The target was Activator of Hsp90 ATPase homologue 1/2-like C-terminal domain-containing protein, from Pseudomonadota.

Target sequence: MSATVPSLTLVRRLRAPPARVFEAWSSAEGLAGWFGPHHTRVEAAEVDARAGGRFRVVLREDNGARHEVGGRYTEVTPGEGLAFTWAWHSAPERESRVTIRLRAVAEGTELTLTHDRFADADTAGRHRRGWTESLERLAALVEGHGA

Starting nanobody (numbered sequentially, like the target): QVQLQESGGGLVAAGGSLRLSCAASGNIFSRLNMGWYRQAPGKERELVASIGSYGITNYADSVKGRFTISRDNAKNTVYLAMASLKPEDTAVYYCAAIDSRRYAVRDLRPDFYDYWGQGTQVTVSS

This is the structural model for those sequences.
Amino acid sequence: MSATVPSLTLVRRLRAPPARVFEAWSSAEGLAGWFGPHHTRVEAAEVDARAGGRFRVVLREDNGARHEVGGRYTEVTPGEGLAFTWAWHSAPERESRVTIRLRAVAEGTELTLTHDRFADADTAGRHRRGWTESLERLAALVEGHGA
Amino acid sequence: QVQLQESGGGLVAAGGSLRLSCAASGNIFSRLNMGWYRQAPGKERELVASIGSYGITNYADSVKGRFTISRDNAKNTVYLAMASLKPEDTAVYYCAAIDSRRYAVRDLRPDFYDYWGQGTQVTVSS
């Protein structure tokens, strides 16, 4: 057991109910609307948001570079949270863990993202930057106008 | 599971209009991405129009301004209103659906759709 591996935690308050935030994390159409850092777009997403289900996301950078990430859901509690494993296709042996917790607050949802079990601190740092940018896009999606 | 059934096809003169309907069974209609595809003899199926679960529409260039896709979630039905029909629109028209919770792709090819109807023939006479 690695007791002192690098990790990150991000906390955000979103002006949207927990159910809307949960759907943005648990549906392919939702992920396609926000997932990824700046200068990327989701080219494809596959999601089976249930314990034991898998997910896969293909990100395309503005410069044409392609990245693929996937994993398996270990916890799925509608409106409250989810947890899943995380590995890039380019380095499948470097598996890490993401945990999302949603708490209802007066003006919406407090989202806590924990990503741990990184292979090294540089990887954790890159993911912190990527998640920071992605969560800005998530806020825009869930706080924006409905269709 | 979802079953799709098209209706409204037939023979129509050039310049005429038709309205296709696609009724969907099941309780997940409101989250389906729906599409109309067509296939002329000897050609591959091609996208005609699609409508997402949030109502965003897309059209093939060849039908823009002439065809309109819409959906009625209360009736579990998607429609394709076709106007100014041309002989080149002659094809079998298929309704297709994919669960928007399970899949999203920027370039929706026919092999990504989970559910297909049996098709309805549209024939446009010159």
């Amino acid at each position: 057991m690695s007791a002192t591996v690098p990790s990150l935690t991000l906390v955000r308050r979103l002006r949207a109910p927990p159910a809307r935030v949960f759907e943005a994390w648990s549906s392919a159409e939702g992920l396609a609307g926000w997932f990824g850092p700046h200068h990327t777009r989701v080219e494809a997403a596959e999601v089976d948001a249930r314990a034991g289900g898998r997910f896969r996301v293909v990100l395309r950078e503005d410069n044409g570079a392609r990245h693929e990430v996937g994993g398996r859901y270990t916890e799925v509690t509608p409106g409250e949270g989810l947890a899943f494993t995380w590995a890039w296709h380019s380095a499948p042996e470097r598996e890490s863990r993401v945990t999302i917790r949603l708490r209802a607050v007066a003006e919406g949802t407090e989202l806590t993202l924990t990503h741990d079990r990184f292979a090294d601190a540089d990887t954790a740092g890159r993911h912190r930057r990527g998640w920071t940018e992605s969560l800005e896009r998530l806020a825009a999606l869930v706080e924006g106008h409905g269709a | 599971q979802v079953q799709l059934q098209e209706s409204g096809g037939g023979l129509v003169a050039a310049g005429g209009s038709l309205r296709l309907s696609c009724a969907a069974s099941g309780n997940i209609f409101s989250r389906l991405n729906m599409g109309w595809y067509r296939q002329a003899p000897g050609k591959e199926r091609e996208l005609v129009a699609s409508i997402g679960s949030y109502g965003i529409t897309n059209y093939a260039d060849s039908v823009k301004g002439r065809f309109t896709i819409s959906r009625d979630n209360a009736k579990n039905t998607v429609y394709l209103a076709m106007a100014s029909l041309k002989p080149e629109d002659t094809a079998v028209y298929y309704c297709a659906a994919i669960d928007s919770r399970r899949y999203a792709v920027r370039d929706l090819r026919p092999d990504f759709y989970d559910y297909w109807g049996q098709g309805t023939q549209v024939t446009v006479s010159s």

All structures and outcomes were computed, with none measured in the laboratory.

## Round 1: R106E

R106E reversed a charge in the binder's CDR3. The starting design had no reliable binding mode, so R106 had no assignable contacts. The predicted effect was neutral. The variant could not be placed reliably either, and the starting design remained the incumbent, the best so far.

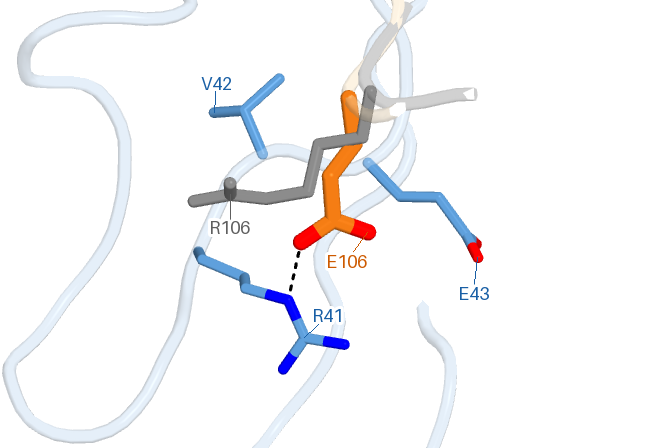
R106E near target R41, V42 and E43, with the old side chain gray, the new one orange and target residues blue. The close-ups each come from a single predicted structure, whose polar contacts are dashed; only those that persist from model to model count as bonds in the text.

## Round 2: A104F

A104F enlarged a CDR3 alanine, likewise without assignable contacts. The variant ranked better and became the incumbent. A defined complex emerged, in which F104 lay against target helix residues A28, E29 and A32 and strand residues V42 and E43, while its backbone hydrogen-bonded to that of target A45. The ring probably helped seat the loop between helix and strand.

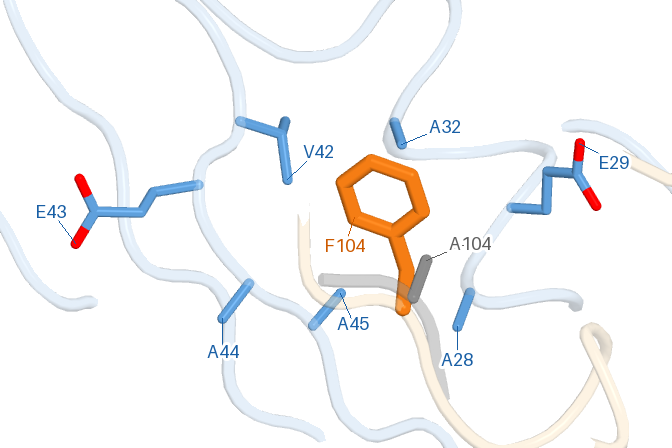
A104F among target A28, E29, A32, V42 and A45.

## Round 3: S100T and F104K

S100T altered a CDR3 serine that touched target E29 and hydrogen-bonded to it and to the A28 and E29 backbone. F104K replaced the ring between helix and strand. The pair underperformed in silico and was dropped. The defined binding mode vanished. Lysine may have suited the largely nonpolar patch poorly, but threonine's branching could also have interfered.

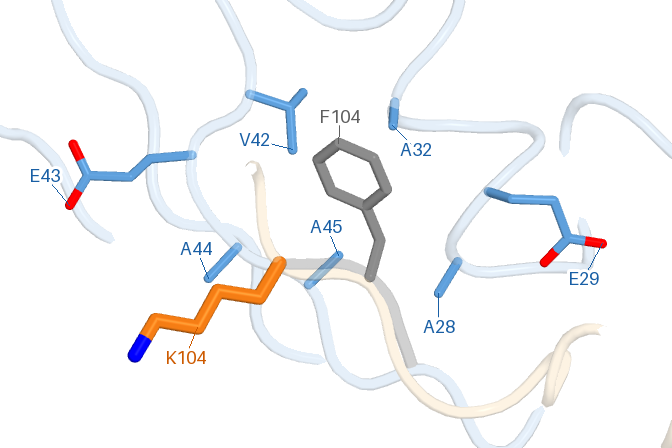
F104K among target A28, E29, A32 and V42.

## Round 4: Y103R

Y103R replaced a CDR3 tyrosine resting on target E46. The change was computed to be favorable and was kept. R103 only grazed target A28, A45 and E46. Binder N33 gained a hydrogen bond to target E29, while binder S53, Y54 and R102 each lost an interaction. A positive charge plausibly suited this acidic surface, although direct contacts explained little.

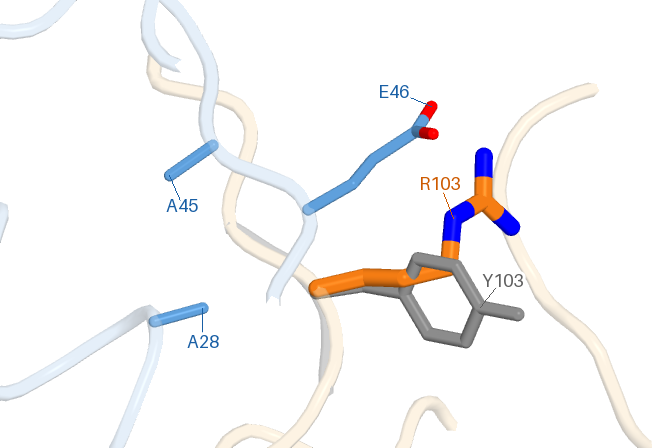
Y103R beside target A28, A45 and E46.

## Round 5: S100N and R106E

S100N altered the serine bonded to target E29, and R106E was retried. R106 lay against target R41 and E43, despite sharing the former's charge, and hydrogen-bonded to the V42 and E43 backbone. The pair ranked far worse and was discarded. E106 formed a salt bridge with target R41, but sat near the like-charged E43 and lacked the V42 bond. N100 kept only its backbone bond and packing with target E29, and binder N33 lost its bond there. Weaker anchoring at E29 may have mattered, but neither change was isolated.

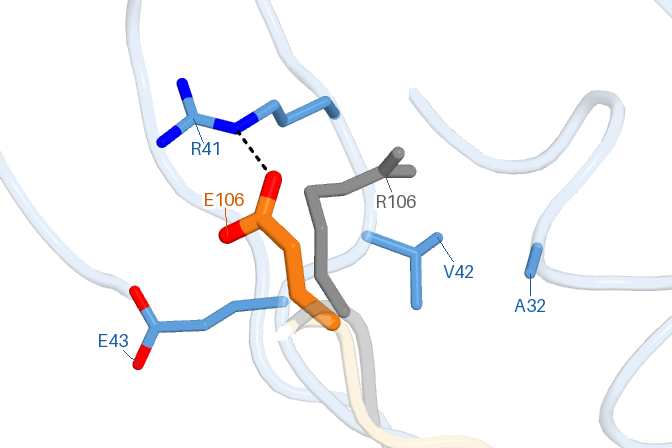
R106E beside target R41, V42 and E43.

## Round 6: D107G

D107G removed a CDR3 side chain that made no consistent contact with the target. The predicted effect was strongly negative, so D107 stayed. Glycine made no steady contact either, but the binder shifted and its N33 lost the bond to target E29. The aspartate may have held the loop in shape, a role that flexible glycine would fill poorly.

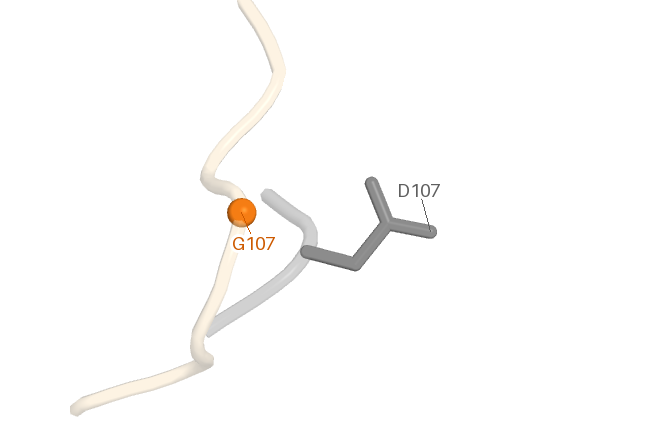
D107G, with no target residue close enough to draw.

## Round 7: R106Y

R106Y replaced the arginine lying along target R41, V42 and E43. The variant ranked worse and was set aside. Tyrosine preserved the packing and the backbone pairing with target E43, but lacked the V42 bond and the positive charge. Relieving the apparent repulsion from target R41 thus brought no net benefit.

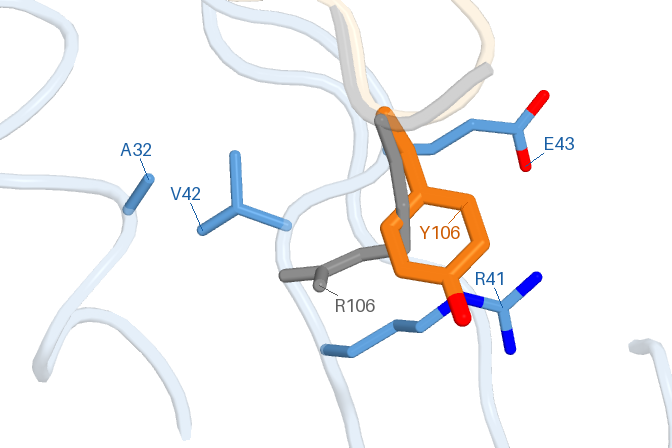
R106Y beside target R41, V42 and E43.

## Round 8: S53D and R103S

S53D altered a CDR2 serine hydrogen-bonded to target E29, while R103S shortened the arginine grazing target E46. Together they were computed to be highly unfavorable, and the incumbent stood. S103 hydrogen-bonded to target E46, but D53 put a negative charge beside target E29, and binder S100 no longer packed there. Both changes made the binder more negative against an acidic surface, so either could have hurt.

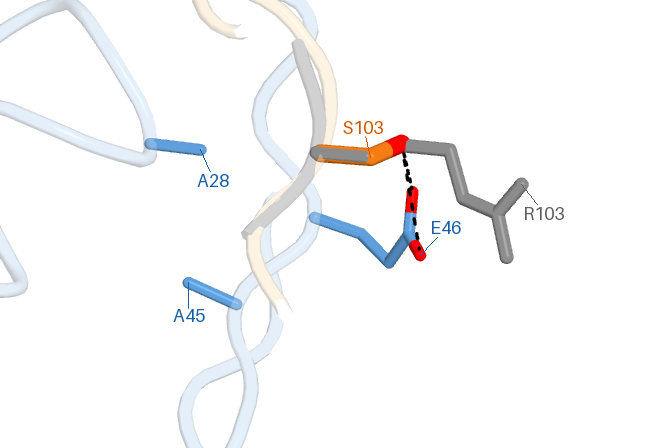
R103S beside target A28, A45 and E46.

## Round 9: Y54R and F104A

Y54R replaced a CDR2 tyrosine resting on target E29, and F104A removed the ring between helix and strand. The pair ranked level with the incumbent and was not adopted. R54 only brushed target E29. A104 retained just the contact with target A28 and the A45 backbone bond, and binder R106 lost its bond to target V42. The ring was dispensable here, perhaps because R103 or R54 supplied compensating attraction.

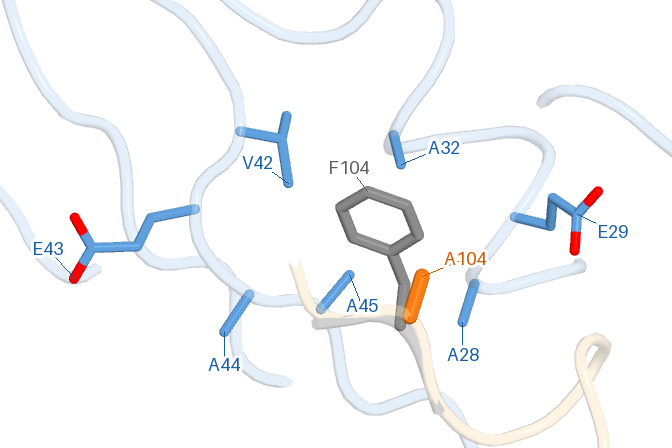
F104A among target A28, E29, A32, V42 and A45.

## Round 10: R103N

R103N neutralized the arginine loosely touching target A28, A45 and E46. It underperformed badly in silico, and R103 stayed. Asparagine grazed the same residues, while binder N33 lost its bond to target E29. Since arginine had beaten both tyrosine and asparagine, its charge probably mattered more than its sparse contacts suggested.

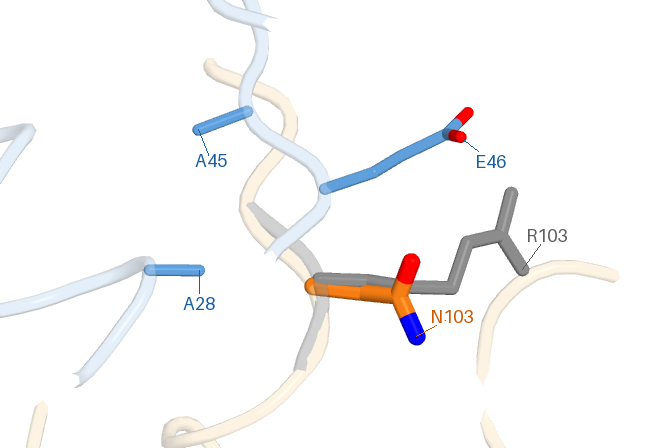
R103N beside target A28, A45 and E46.

## Round 11: S53R and Y54K

S53R and Y54K replaced the CDR2 residues that respectively hydrogen-bonded to and rested on target E29. The predicted effect was positive, and both entered the incumbent. R53 formed a salt bridge with target E29, whereas K54 found no lasting partner. The bridge was a plausible source of the gain, but lysine could have contributed attraction at longer range.

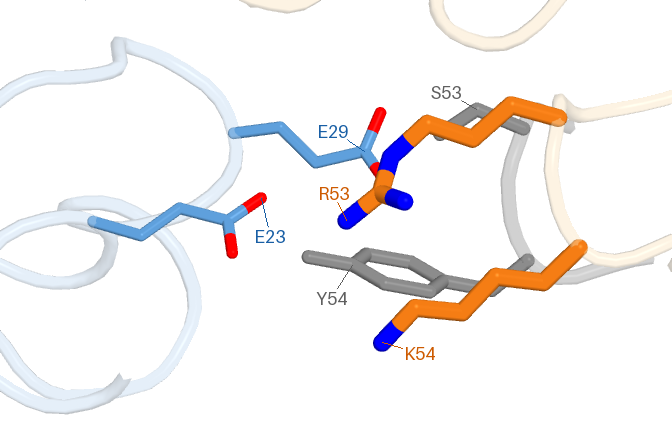
S53R and Y54K with target E23 and E29.

## Round 12: R102I

R102I replaced a CDR3 arginine that packed and formed a salt bridge with target D48, and paired through its backbone with target V47. The ranking scarcely moved, and R102 was retained. Isoleucine kept only the backbone bond, suggesting that the bridge to this target loop added little.

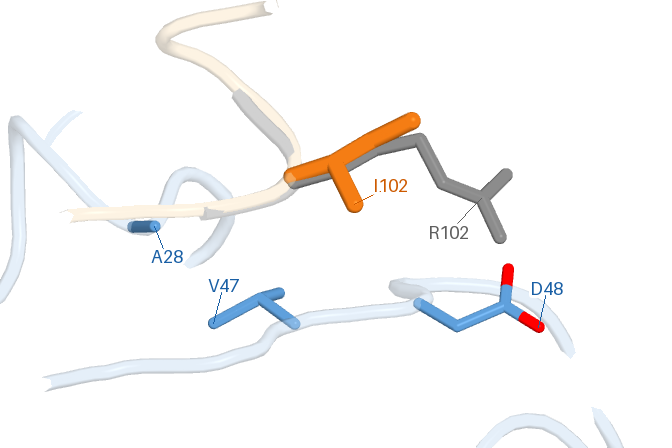
R102I near target A28, V47 and D48.

## Round 13: S100P and R106K

S100P altered the serine against target E29, and R106K the arginine along target R41 to E43. The combination ranked far worse and was rejected. P100 kept the serine's contacts, but binder N33 and F104 lost theirs with target E29. K106 still paired with target E43, while losing the R41 packing and V42 bond. Proline's rigidity, lysine's more limited hydrogen bonding, or both could have been responsible.

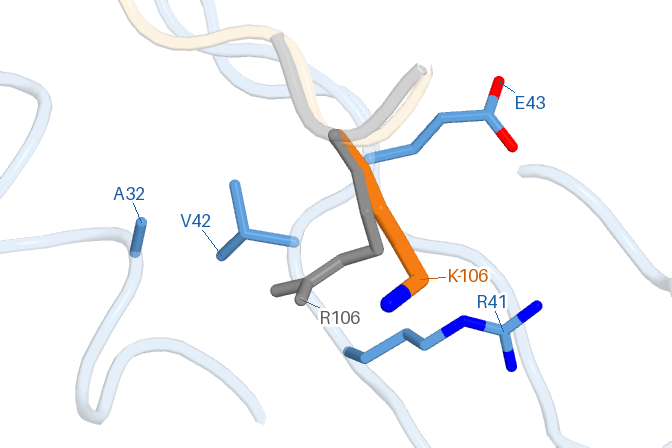
R106K beside target R41, V42 and E43.

## Round 14: F104Y and R106E

F104Y added a hydroxyl to the ring between helix and strand, and R106E again reversed the charge beside target R41 and E43. The computed effect was neutral, leaving the incumbent in place. Y104 kept most of the ring's contacts. E106 lost the bond to target V42 and bridged to R41, perhaps offsetting its repulsion from E43. This tolerance cast suspicion on S100N in round 5, although the backgrounds differed.

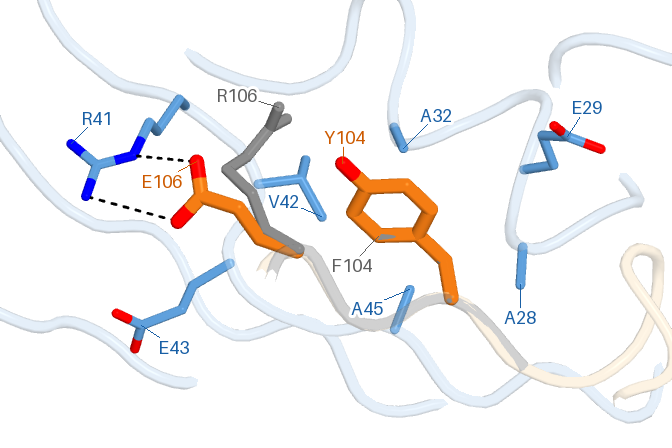
F104Y and R106E with target A28, E29, A32, R41, V42 and E43.

## Round 15: I56R and R102I

I56R altered a CDR2 residue with no steady target contact, while R102I again removed the arginine bridging to target D48. The pair performed like the incumbent in silico and was not kept. R56 found no partner, and I102 held only the backbone bond to target V47. Binder R103 gained packing and a salt bridge with target E46, without net benefit.

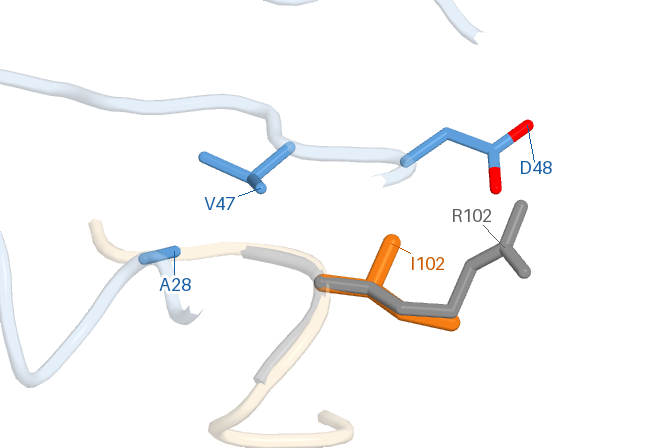
R102I near target A28, V47 and D48.

## Round 16: I98S and R102I

I98S altered a CDR3 residue without consistent target contact, and R102I once more replaced the partner of target D48. The predicted effect was sharply negative, and both were discarded. S98 remained unengaged, and I102 kept only its backbone bond. Binder R103 bridged to target E46, but binder N33 and F104 lost their hold on target E29. Because R102I alone was neutral, I98S was the likelier cause, perhaps by removing hydrophobic support within the loop.

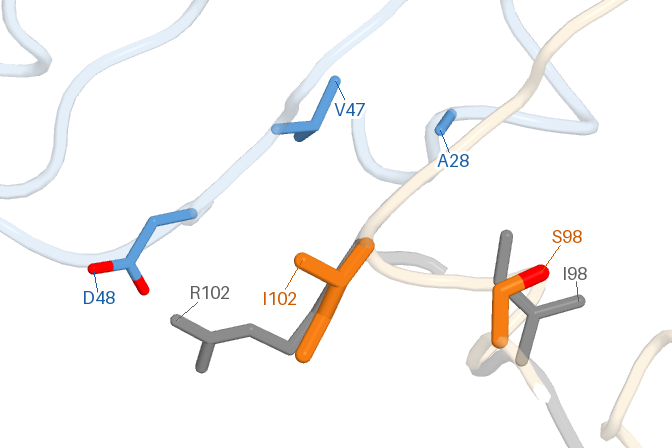
R102I and I98S, with target A28, V47 and D48.

## Round 17: I56R

I56R was tested alone, replacing the unengaged CDR2 isoleucine. It ranked about the same and was not adopted. R56 again made no steady contact, although binder R103 bridged to target E46. Extra positive charge apparently offered little at this position.

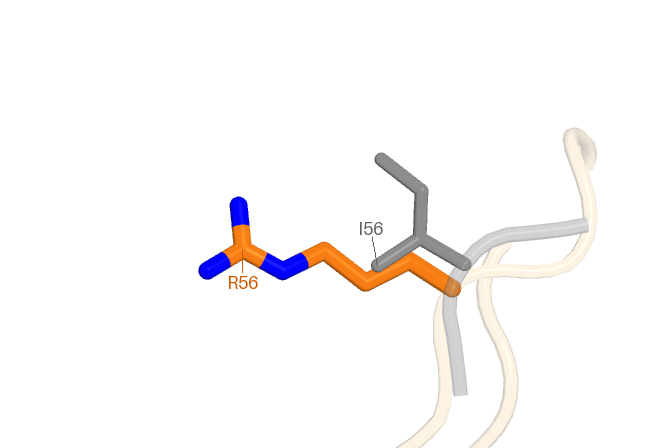
I56R, with no target residue close enough to draw.

## Round 18: R106G

R106G removed the side chain lying against target R41 and E43 and bonded to the V42 backbone. The change was computed to be strongly unfavorable and was rejected. No reliable binding mode remained. Lost packing and added flexibility probably undermined the loop's pairing with the target strand.

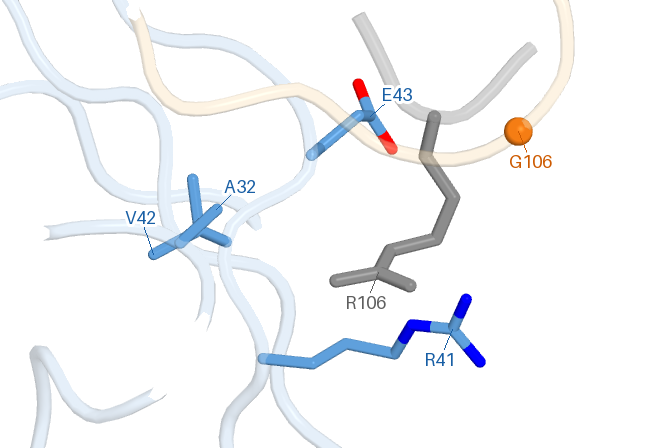
R106G laid onto the incumbent's pose, beside target R41, V42 and E43.

## What the predictions favored

The best design came from round 11 and carried S53R, Y54K, Y103R and A104F. It ranked far better than the start and had a confidently predicted interface.

Final sequence: QVQLQESGGGLVAAGGSLRLSCAASGNIFSRLNMGWYRQAPGKERELVASIGRKGITNYADSVKGRFTISRDNAKNTVYLAMASLKPEDTAVYYCAAIDSRRRFVRDLRPDFYDYWGQGTQVTVSS

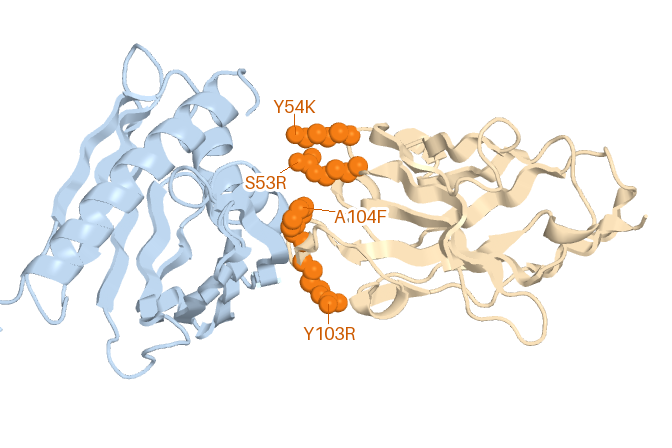
The final complex, with the target pale blue, the binder pale orange and side chains differing from the start as orange spheres.

The predictions favored a CDR3 whose backbone bonded to both parts of the site. Binder S100 and R101 paired with E29 and A28 on the target helix, and binder R102, F104 and R106 with V47, A45 and E43 on its strand. An aromatic ring suited binder position 104, though alanine sufficed alongside Y54R. Position 106 favored a side chain able to pack along target R41 and E43: arginine beat tyrosine and glycine, and glutamate was tolerated alongside F104Y.

Around target E29, the predictions favored hydrogen-bond donors and positive charge, supplied by binder N33, S100 and R53. Loss of the N33 bond repeatedly accompanied large setbacks. Near target E46, they favored arginine at binder position 103, whereas positive charge at 56 or 102 mattered little.

They argued against glycine at binder positions 106 and 107 and against neutralizing R103. Less certainly, because these changes came in pairs, they disfavored replacing binder S100 or I98, or placing aspartate at 53 or lysine at 104.